# Substitutions in a nanobody designed against a DUF4272 protein

The target was a DUF4272 domain-containing protein from Gammaproteobacteria.

Target sequence: MDYQIIRKNHVAALADDGFKVSPGLPLSHEKQPVWQLRSREEIAARLFALDALITWVLMTEENAPSERIRGYVARNHLRDYMTEQERCIMDFQRESAAHWHTSTIGWRLENMWALAWVLGFEMKPQVNIGQLPDSITQAMIFEFLPGLNASIQDLLEQHKSRSFEEVAELEDLFYCAHNAVRSAQNGGDTVPEHYDPIVDGGTIHERRHSLTWCLSPGVSWEETNLRT

Starting nanobody, numbered sequentially along the chain: QLQLQESGPGLVKPSETLSLTCTVSGGSVLGYGVSQGWIRQPPGKGLEWIGDIYISGVTKYNPSLENRVTISVDTSKNQFSLKLSSVTAADTAVYYCARSRFDIEGRGRIDVRGQGTLVTVSS

Predicted complex (target, then binder):
């Protein structure tokens, strides 16, 4: 794949949308120790881990019983694909987890969108829409994900994952958009007029985090290099 | 396009319960990464946060009001409500319902607000 042509096209497309990318922005892979797609199993495990976490915090006991969520986590060995903070949240009782995390945990849906897309979800992450629409959340959770009684293998058997080239191309788009968002957060006039560089721009950060992580095998979620 | 509309009595007697409803149109009353809530502005003063309700069912209230306030949701009517008990003249204010979005650090920003409704507490 020709990264220089891809970059030129992305800068032009972003400019049409009102995002101004810094001149001379490096290629994203130049900053990473390894640049290849993680295994489908690892990506699915991270997606399932986030699904369990979202469900633990946001769903009621009636709609998603705690023992069903624990079973899902255990069956798929999902604790190994959680951060220390995420494991701590899962160790709270449901009421406590909801009390402390209900306002922020929904940001993980932005990570999930990109991970799901890599695994074959049809709805492609976008740069110019702000937080993901409820319709996409519903399709991802209730149509793409196979439910709390399922295994990772159930997901992988039903969907064809994106190629390295497809993921790397989308990661470059989000890397460029992330640069424009960072510039706006530092006072630049580099995002569209009605685009909030904090609230809308945070979605770029989270979607990019997932894409860059998928292309950085051996690098932990927390240590993923998201500098622009 | 999501819209919020307050409704309820404009006059409430001291010691009684102030009750307001917010009707949501153009979207769902519940959502991920958002809250539905109430703010008020007493005459000549700044905005005061009352409380929020989340899709998880969690409520969070201003500590100065929490003993008197209840926020609830009726998903079948696409509405949420405010009840403030034992009102006094100090509760006279313009009341707004609002939808907030939260950044990753948990800082809220109102993205939709109703037009507001004046509630006067008077005998």
């Amino acid at each position: 794949m020709d990264y220089q042509i891809i970059r030129k096209n992305h800068v032009a497309a972003l400019a049409d949308d009102g995002f101004k990318v810094s001149p001379g922005l490096p290629l994203s892979h130049e900053k990473q120790p390894v640049w290849q797609l993680r295994s489908r199993e690892e990506i699915a495990a991270r997606l399932f881990a986030l699904d369990a976490l979202i469900t633990w915090v946001l769903m009621t006991e009636e709609n998603a019983p705690s023992e069903r969520i624990r079973g899902y986590v255990a069956r798929n060995h999902l604790r190994d694909y959680m951060t220390e903070q995420e494991r701590c949240i899962m160790d709270f009782q449901r009421e406590s987890a909801a009390h402390w995390h209900t306002s922020t945990i929904g940001w993980r849906l932005e990570n999930m969108w990109a991970l799901a897309w890599v695994l074959g979800f049809e709805m492609k992450p976008q740069v110019n829409i702000g937080q993901l629409p409820d319709s996409i959340t519903q399709a991802m959770i209730f149509e793409f994900l196979p439910g709390l009684n399922a295994s990772i293998q159930d997901l992988l058997e039903q969907h064809k994952s994106r190629s390295f080239e497809e993921v790397a191309e989308l990661e470059d788009l989000f890397y460029c958009a992330h640069n424009a968002v960072r510039s706006a957060q530092n006072g630049g006039d580099t995002v569209p007029e009605h685009y909030d560089p904090i609230v809308d721009g945070g979605t770029i950060h989270e979607r990019r985090h997932s894409l860059t992580w998928c292309l950085s095998p051996g690098v932990s979620w927390e240590e993923t290099n998201l500098r622009t | 396009q999501l819209q919020l509309q307050e409704s309820g009595p404009g006059l409430v007697k001291p010691s009684e319960t102030l009750s307001l409803t917010c009707t949501v149109s153009g979207g769902s009353v519940l959502g991920y990464g958002v809250s539905q809530g109430w703010i008020r502005q007493p005459p000549g003063k700044g905005l005061e946060w009352i409380g929020d309700i989340y899709i998880s069912g969690v409520t969070k209230y201003n500590p100065s009001l929490e003993n008197r306030v209840t926020i609830s949701v009726d998903t079948s009517k696409n509405q949420f409500s405010l009840k403030l008990s034992s009102v006094t003249a100090a509760d006279t204010a313009v009341y707004y319902c609002a939808r907030s979005r939260f950044d990753i650090e948990g800082r809220g920003r109102i993205d939709v607000r109703g037009q507001g409704t004046l509630v006067t507490v008077s005998s």

All structures and changes in binding reported here came from computation, not from measurement.

## 1. Mutant S56G

When S56G was introduced into CDR2, the predicted complex with the target was weaker. Binder S56 had rested against target L58 and formed a hydrogen bond with target T102. The mutant could not be placed reliably, but removal of the serine hydroxyl was a plausible cause. The starting design remained the current lead.

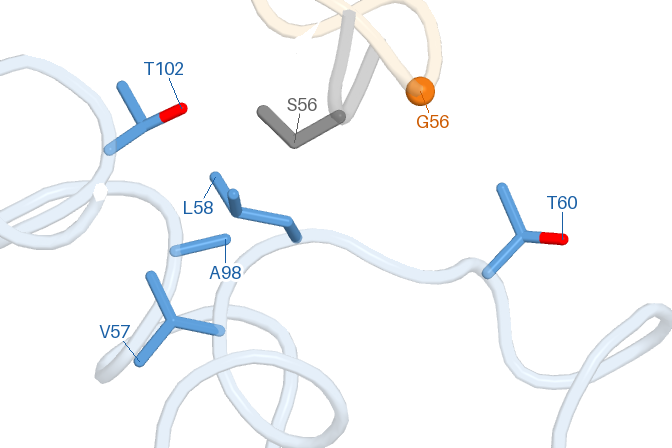
S56G laid onto the earlier design's pose, with the old residue in gray, the new one in orange and target residues, including L58 and T102, in blue. These views use one predicted model apiece and draw its polar contacts as dashes; some don't hold up in repeat predictions, and the text doesn't count them.

## 2. Mutant I104D

Introduced into CDR3, I104D gave a reduced predicted affinity. Binder I104 had lain against target W107 and E206, and the mutant had no dependable binding geometry. Aspartate probably offered less nonpolar surface to the tryptophan while bringing a negative charge close to the glutamate.

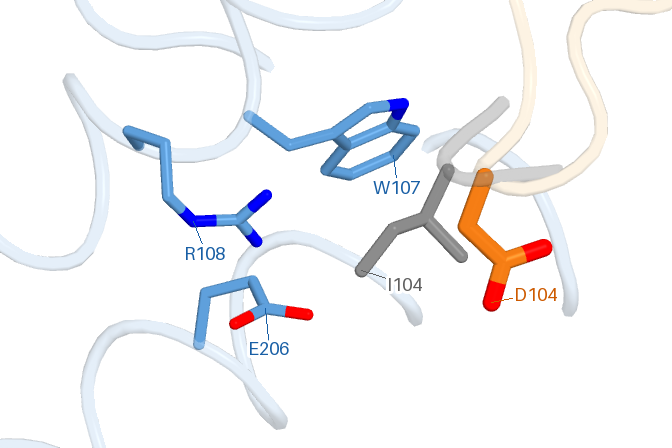
I104D with target W107, R108 and E206.

## 3. Mutant G106Y

In this binder, G106Y was a large setback for predicted binding. Binder G106, in CDR3, had only grazed target S103 and T104. The mutant's position on the target was uncertain, but an aromatic ring may have been too large for the site or may have distorted the loop.

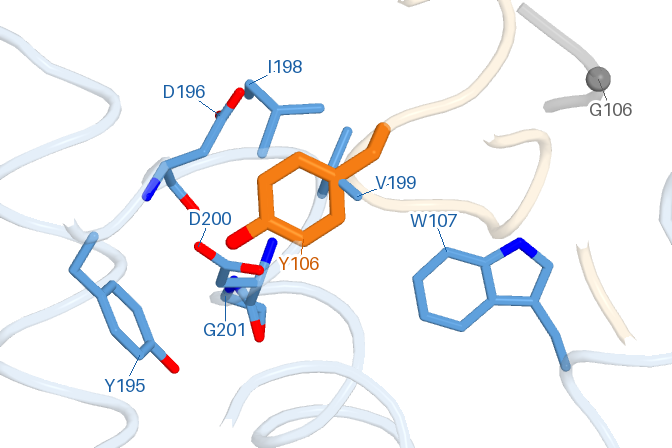
G106Y laid onto the earlier design's pose, with target W107, D196, I198 and V199.

## 4. Mutant D103S

With D103S introduced into CDR3, the computed affinity for the target fell. Binder D103 had formed a backbone hydrogen bond with target W107, and the mutant yielded no trustworthy model of the complex. That contact alone did not explain the preference for aspartate, although its side chain may have helped hold the loop in shape.

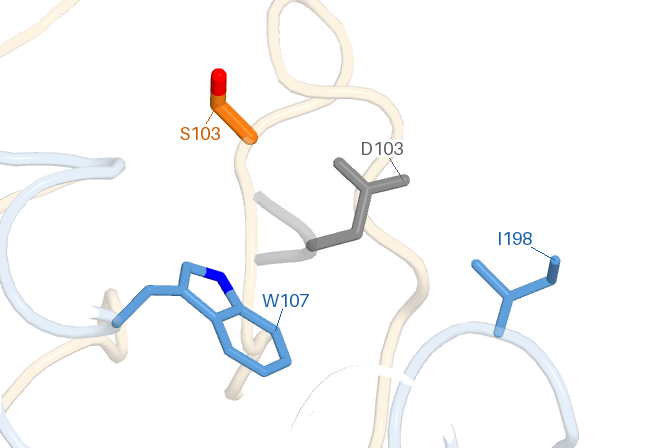
D103S laid onto the earlier design's pose, with target W107 and I198.

## 5. Mutant S56H

S56H left the nanobody a much weaker binder in the prediction. No reliable structure showed whether histidine could replace the serine's contacts with target L58 and T102. Together with S56G, the result suggested that this CDR2 site needed a small hydrogen-bonding side chain, and that excess bulk cost more than having no side chain.

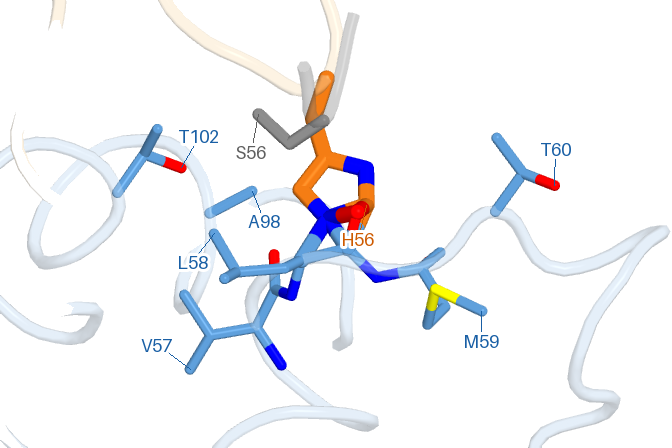
S56H with target L58, M59, A98 and T102.

## 6. Mutant R109I

When R109I was introduced into CDR3, the modelled complex was weaker. Binder R109 had formed a salt bridge with D196, in a target loop. Although the mutant's placement was unresolved, uncharged isoleucine could not supply that pairing, which probably accounted for the loss.

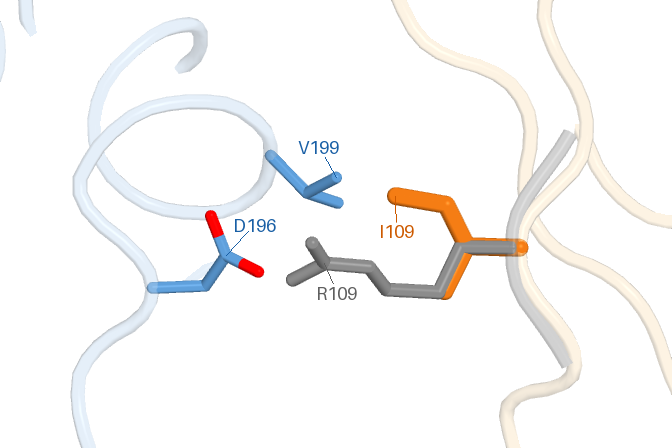
R109I with target D196 and V199.

## 7. Mutant I104R

Introduced into the binder, I104R gave a greatly improved predicted affinity. Like isoleucine, arginine lay against target W107 and E206, but it also reached target G202 and H205, forming a hydrogen bond with the histidine and a salt bridge with the glutamate.

Its aliphatic stem appeared to preserve the nonpolar contact while its positive tip complemented the acidic residue on the target helix. This reading also fitted the poorer result with negatively charged aspartate. The I104R mutant became the current lead.

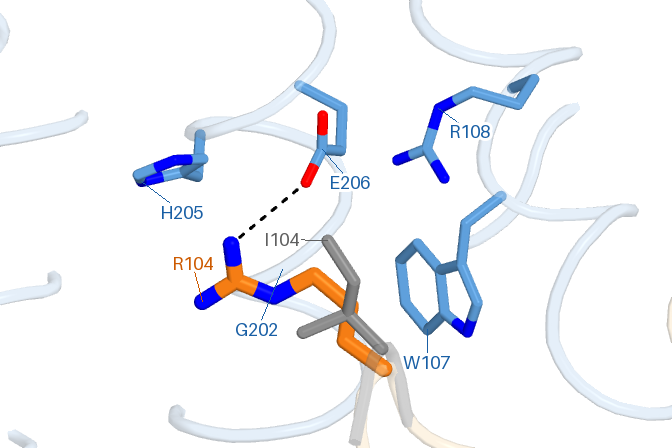
I104R with target W107, G202, H205 and E206.

## 8. Mutant Y32R

Added to the current lead, Y32R was a major setback for modelled binding. Like the tyrosine it replaced in CDR1, arginine contacted target L58, L109 and T137, and it added a backbone hydrogen bond with target Q131. This largely nonpolar patch probably suited an aromatic ring better than a flexible, charged side chain, which is costly to remove from water.

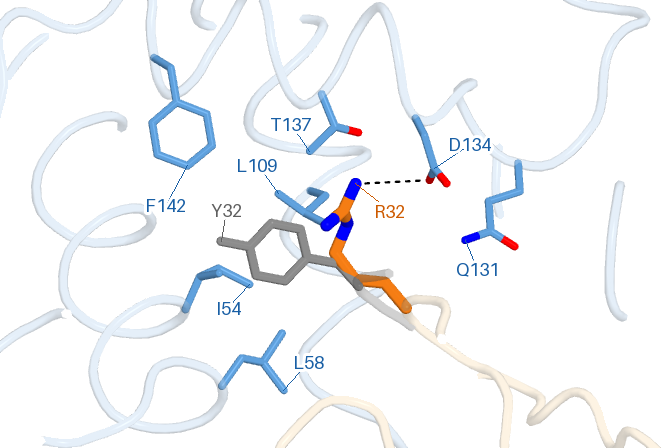
Y32R with target L58, L109, Q131 and T137.

## 9. Mutant F102L

With F102L introduced into CDR3, the predicted affinity rose. Leucine retained the phenylalanine's contact with target S103 and its backbone hydrogen bond with target W107, while binder R104 lost contact with target G202. These contacts did not explain the gain, though a smaller side chain may have fitted more easily. F102L was carried forward with I104R.

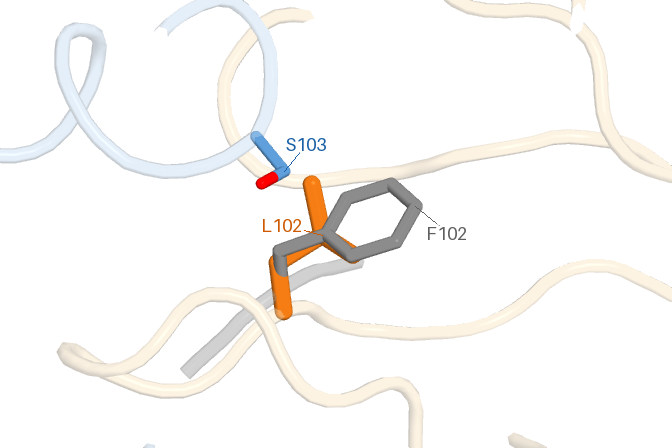
F102L with target S103.

## 10. Mutant G106A

G106A was predicted to leave the nanobody a far weaker binder. Alanine pressed against target S103, which glycine had only brushed, and the interface shifted elsewhere. Binder Y32 left target L58 and T137, met target G106 and W107, and formed a hydrogen bond with target E110. Binder L102 lost its backbone hydrogen bond with target W107. Even a methyl group thus seemed enough to disturb the seating of the loops.

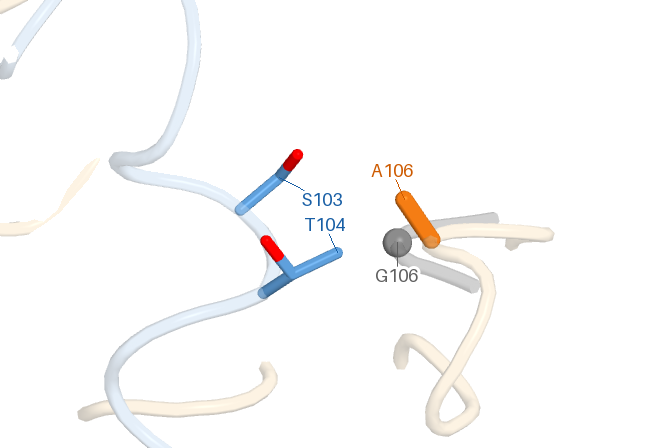
G106A with target S103 and T104.

## 11. Mutant G33L

When G33L was introduced into CDR1, the computed complex was tighter. Glycine had made only marginal contact with target Q131, whereas leucine nestled against target G106, W107 and Q131. In CDR3, binder R101 gained a salt bridge with target D196, binder L102 gained a backbone hydrogen bond with target Q131, and binder R104 regained contact with target G202.

Leucine probably filled vacant space and steadied the neighbouring loop. The current lead now carried G33L/F102L/I104R.

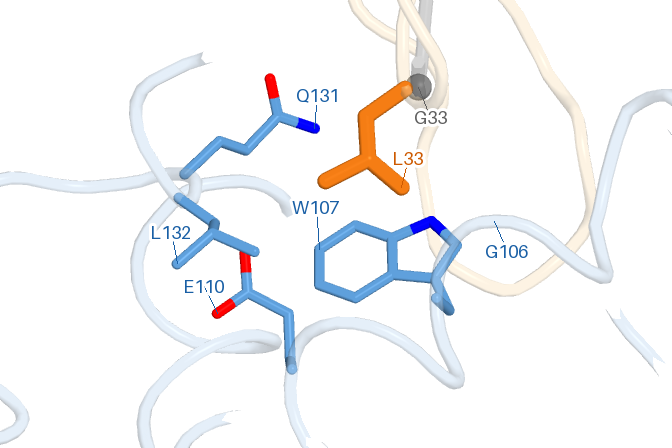
G33L with target G106, W107 and Q131.

## 12. Mutant R109K

Introduced into the current lead, R109K left the predicted affinity essentially conserved. Lysine kept the salt bridge with target D196 but lacked the contacts that arginine made in this design with target I198 and V199. Binder R101 also lost its bridge to target D196. Set beside R109I, the result suggested that positive charge mattered more here than nonpolar contact. The substitution was not carried forward.

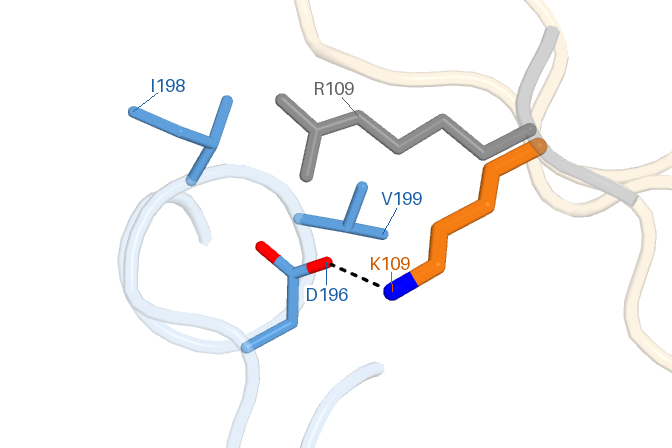
R109K with target D196, I198 and V199.

## 13. Mutant D103V

In this binder, D103V was a severe setback for computed binding. The backbone hydrogen bond with target W107 disappeared, and valine merely skimmed target S103, T104, W107 and V199. Binder L33 lost contact with target W107, and binder R104 lost its contact with target G202 and its hydrogen bond with target H205. These wider losses, together with D103S, suggested that aspartate supported the loop geometry on which other contacts depended.

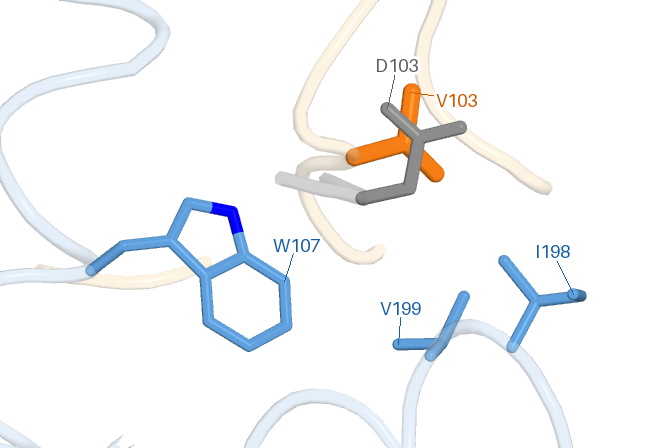
D103V with target W107, I198 and V199.

## 14. Mutant G106S

With G106S introduced, the modelled affinity fell sharply. Serine replaced glycine's faint contacts with a hydrogen bond to target S103, but binder L102 lost its backbone hydrogen bond with target Q131. Because tyrosine, alanine and serine all fared much worse than glycine, the loop probably required either its minimal size or the backbone angles it readily adopts.

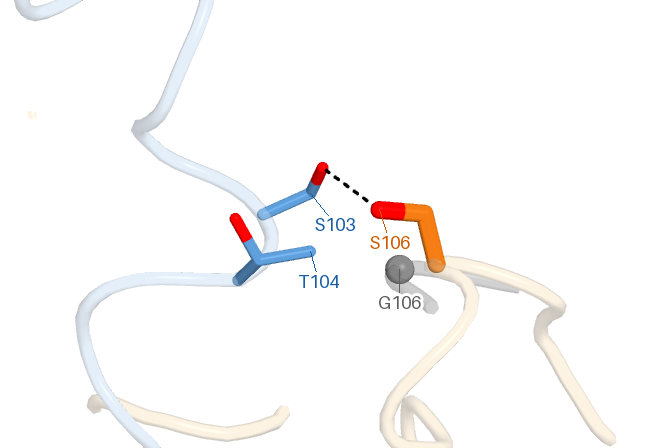
G106S with target S103 and T104.

## 15. Mutant R101K

R101K left the nanobody about as good a binder in the prediction. Arginine at this CDR3 position had formed salt bridges with target D196 and D200 and leaned on target V199. Lysine kept the interactions with target D200 and V199 and added contact with target Q131, so its missing bridge to target D196 appeared dispensable or compensated. The current lead retained arginine.

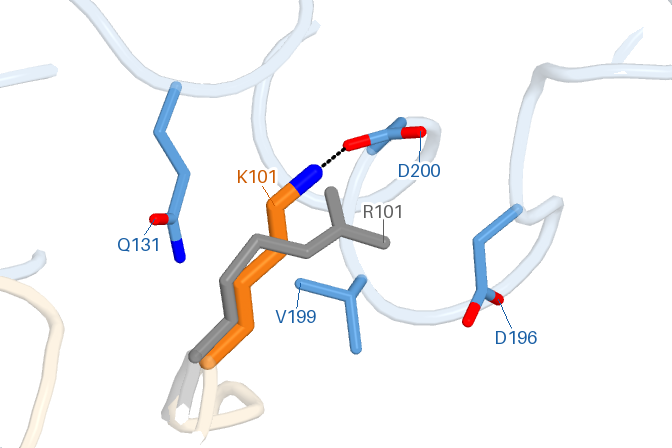
R101K with target Q131, D196, V199 and D200.

## 16. Mutant S56G

When S56G was introduced again, now alongside G33L/F102L/I104R, the predicted complex was weaker. Glycine lost the hydrogen bond with target T102 and scarcely reached target L58, and binder R101 lost its salt bridge with target D196. The gains in other loops had apparently not made the serine redundant, and it was retained.

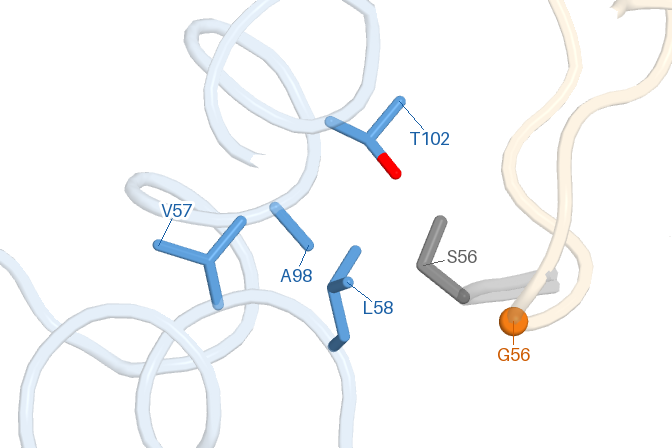
S56G with target V57, L58, A98 and T102.

## Final design and interface preferences

The best design was G33L/F102L/I104R, which had a confidently modelled interface and far better predicted binding than the starting nanobody.

Final sequence: QLQLQESGPGLVKPSETLSLTCTVSGGSVLGYLVSQGWIRQPPGKGLEWIGDIYISGVTKYNPSLENRVTISVDTSKNQFSLKLSSVTAADTAVYYCARSRLDREGRGRIDVRGQGTLVTVSS

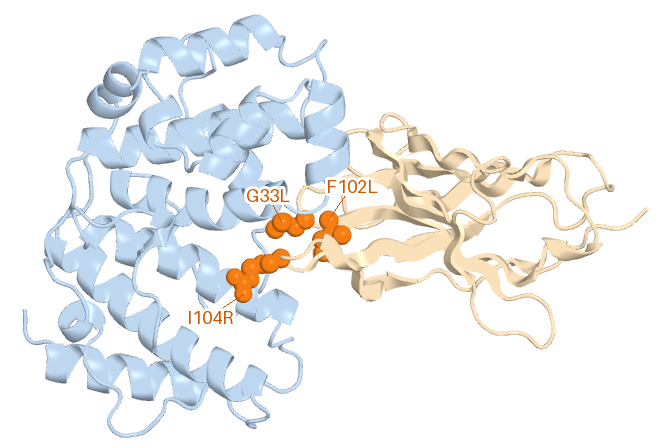
The whole final complex, with the target in pale blue, the binder in pale orange and the side chains introduced by G33L/F102L/I104R as orange spheres.

The predictions favored an interface built around target W107, with nonpolar contacts from CDR1 and positive charges from CDR3. In CDR1, they favored aromatic Y32 against target L58, L109 and T137, and hydrophobic L33 against target G106, W107 and Q131. In CDR2, small, polar S56 was preferred beside target T102, while binder Y54, I55 and V58 made nearby contacts but were not varied.

In CDR3, the predictions favored long, cationic R104 reaching target H205 and E206, and either arginine or lysine at binder positions 101 and 109, facing target D196 and D200. Leucine was preferred to phenylalanine at binder position 102, and binder D103 and G106 were best left intact, probably to preserve the loop's shape.

The binder changes to avoid, by the same predictions, were arginine at position 32, glycine or a bulky residue at 56, serine or valine at 103, negative charge at 104, any of the tested side chains at 106, and loss of positive charge at 109.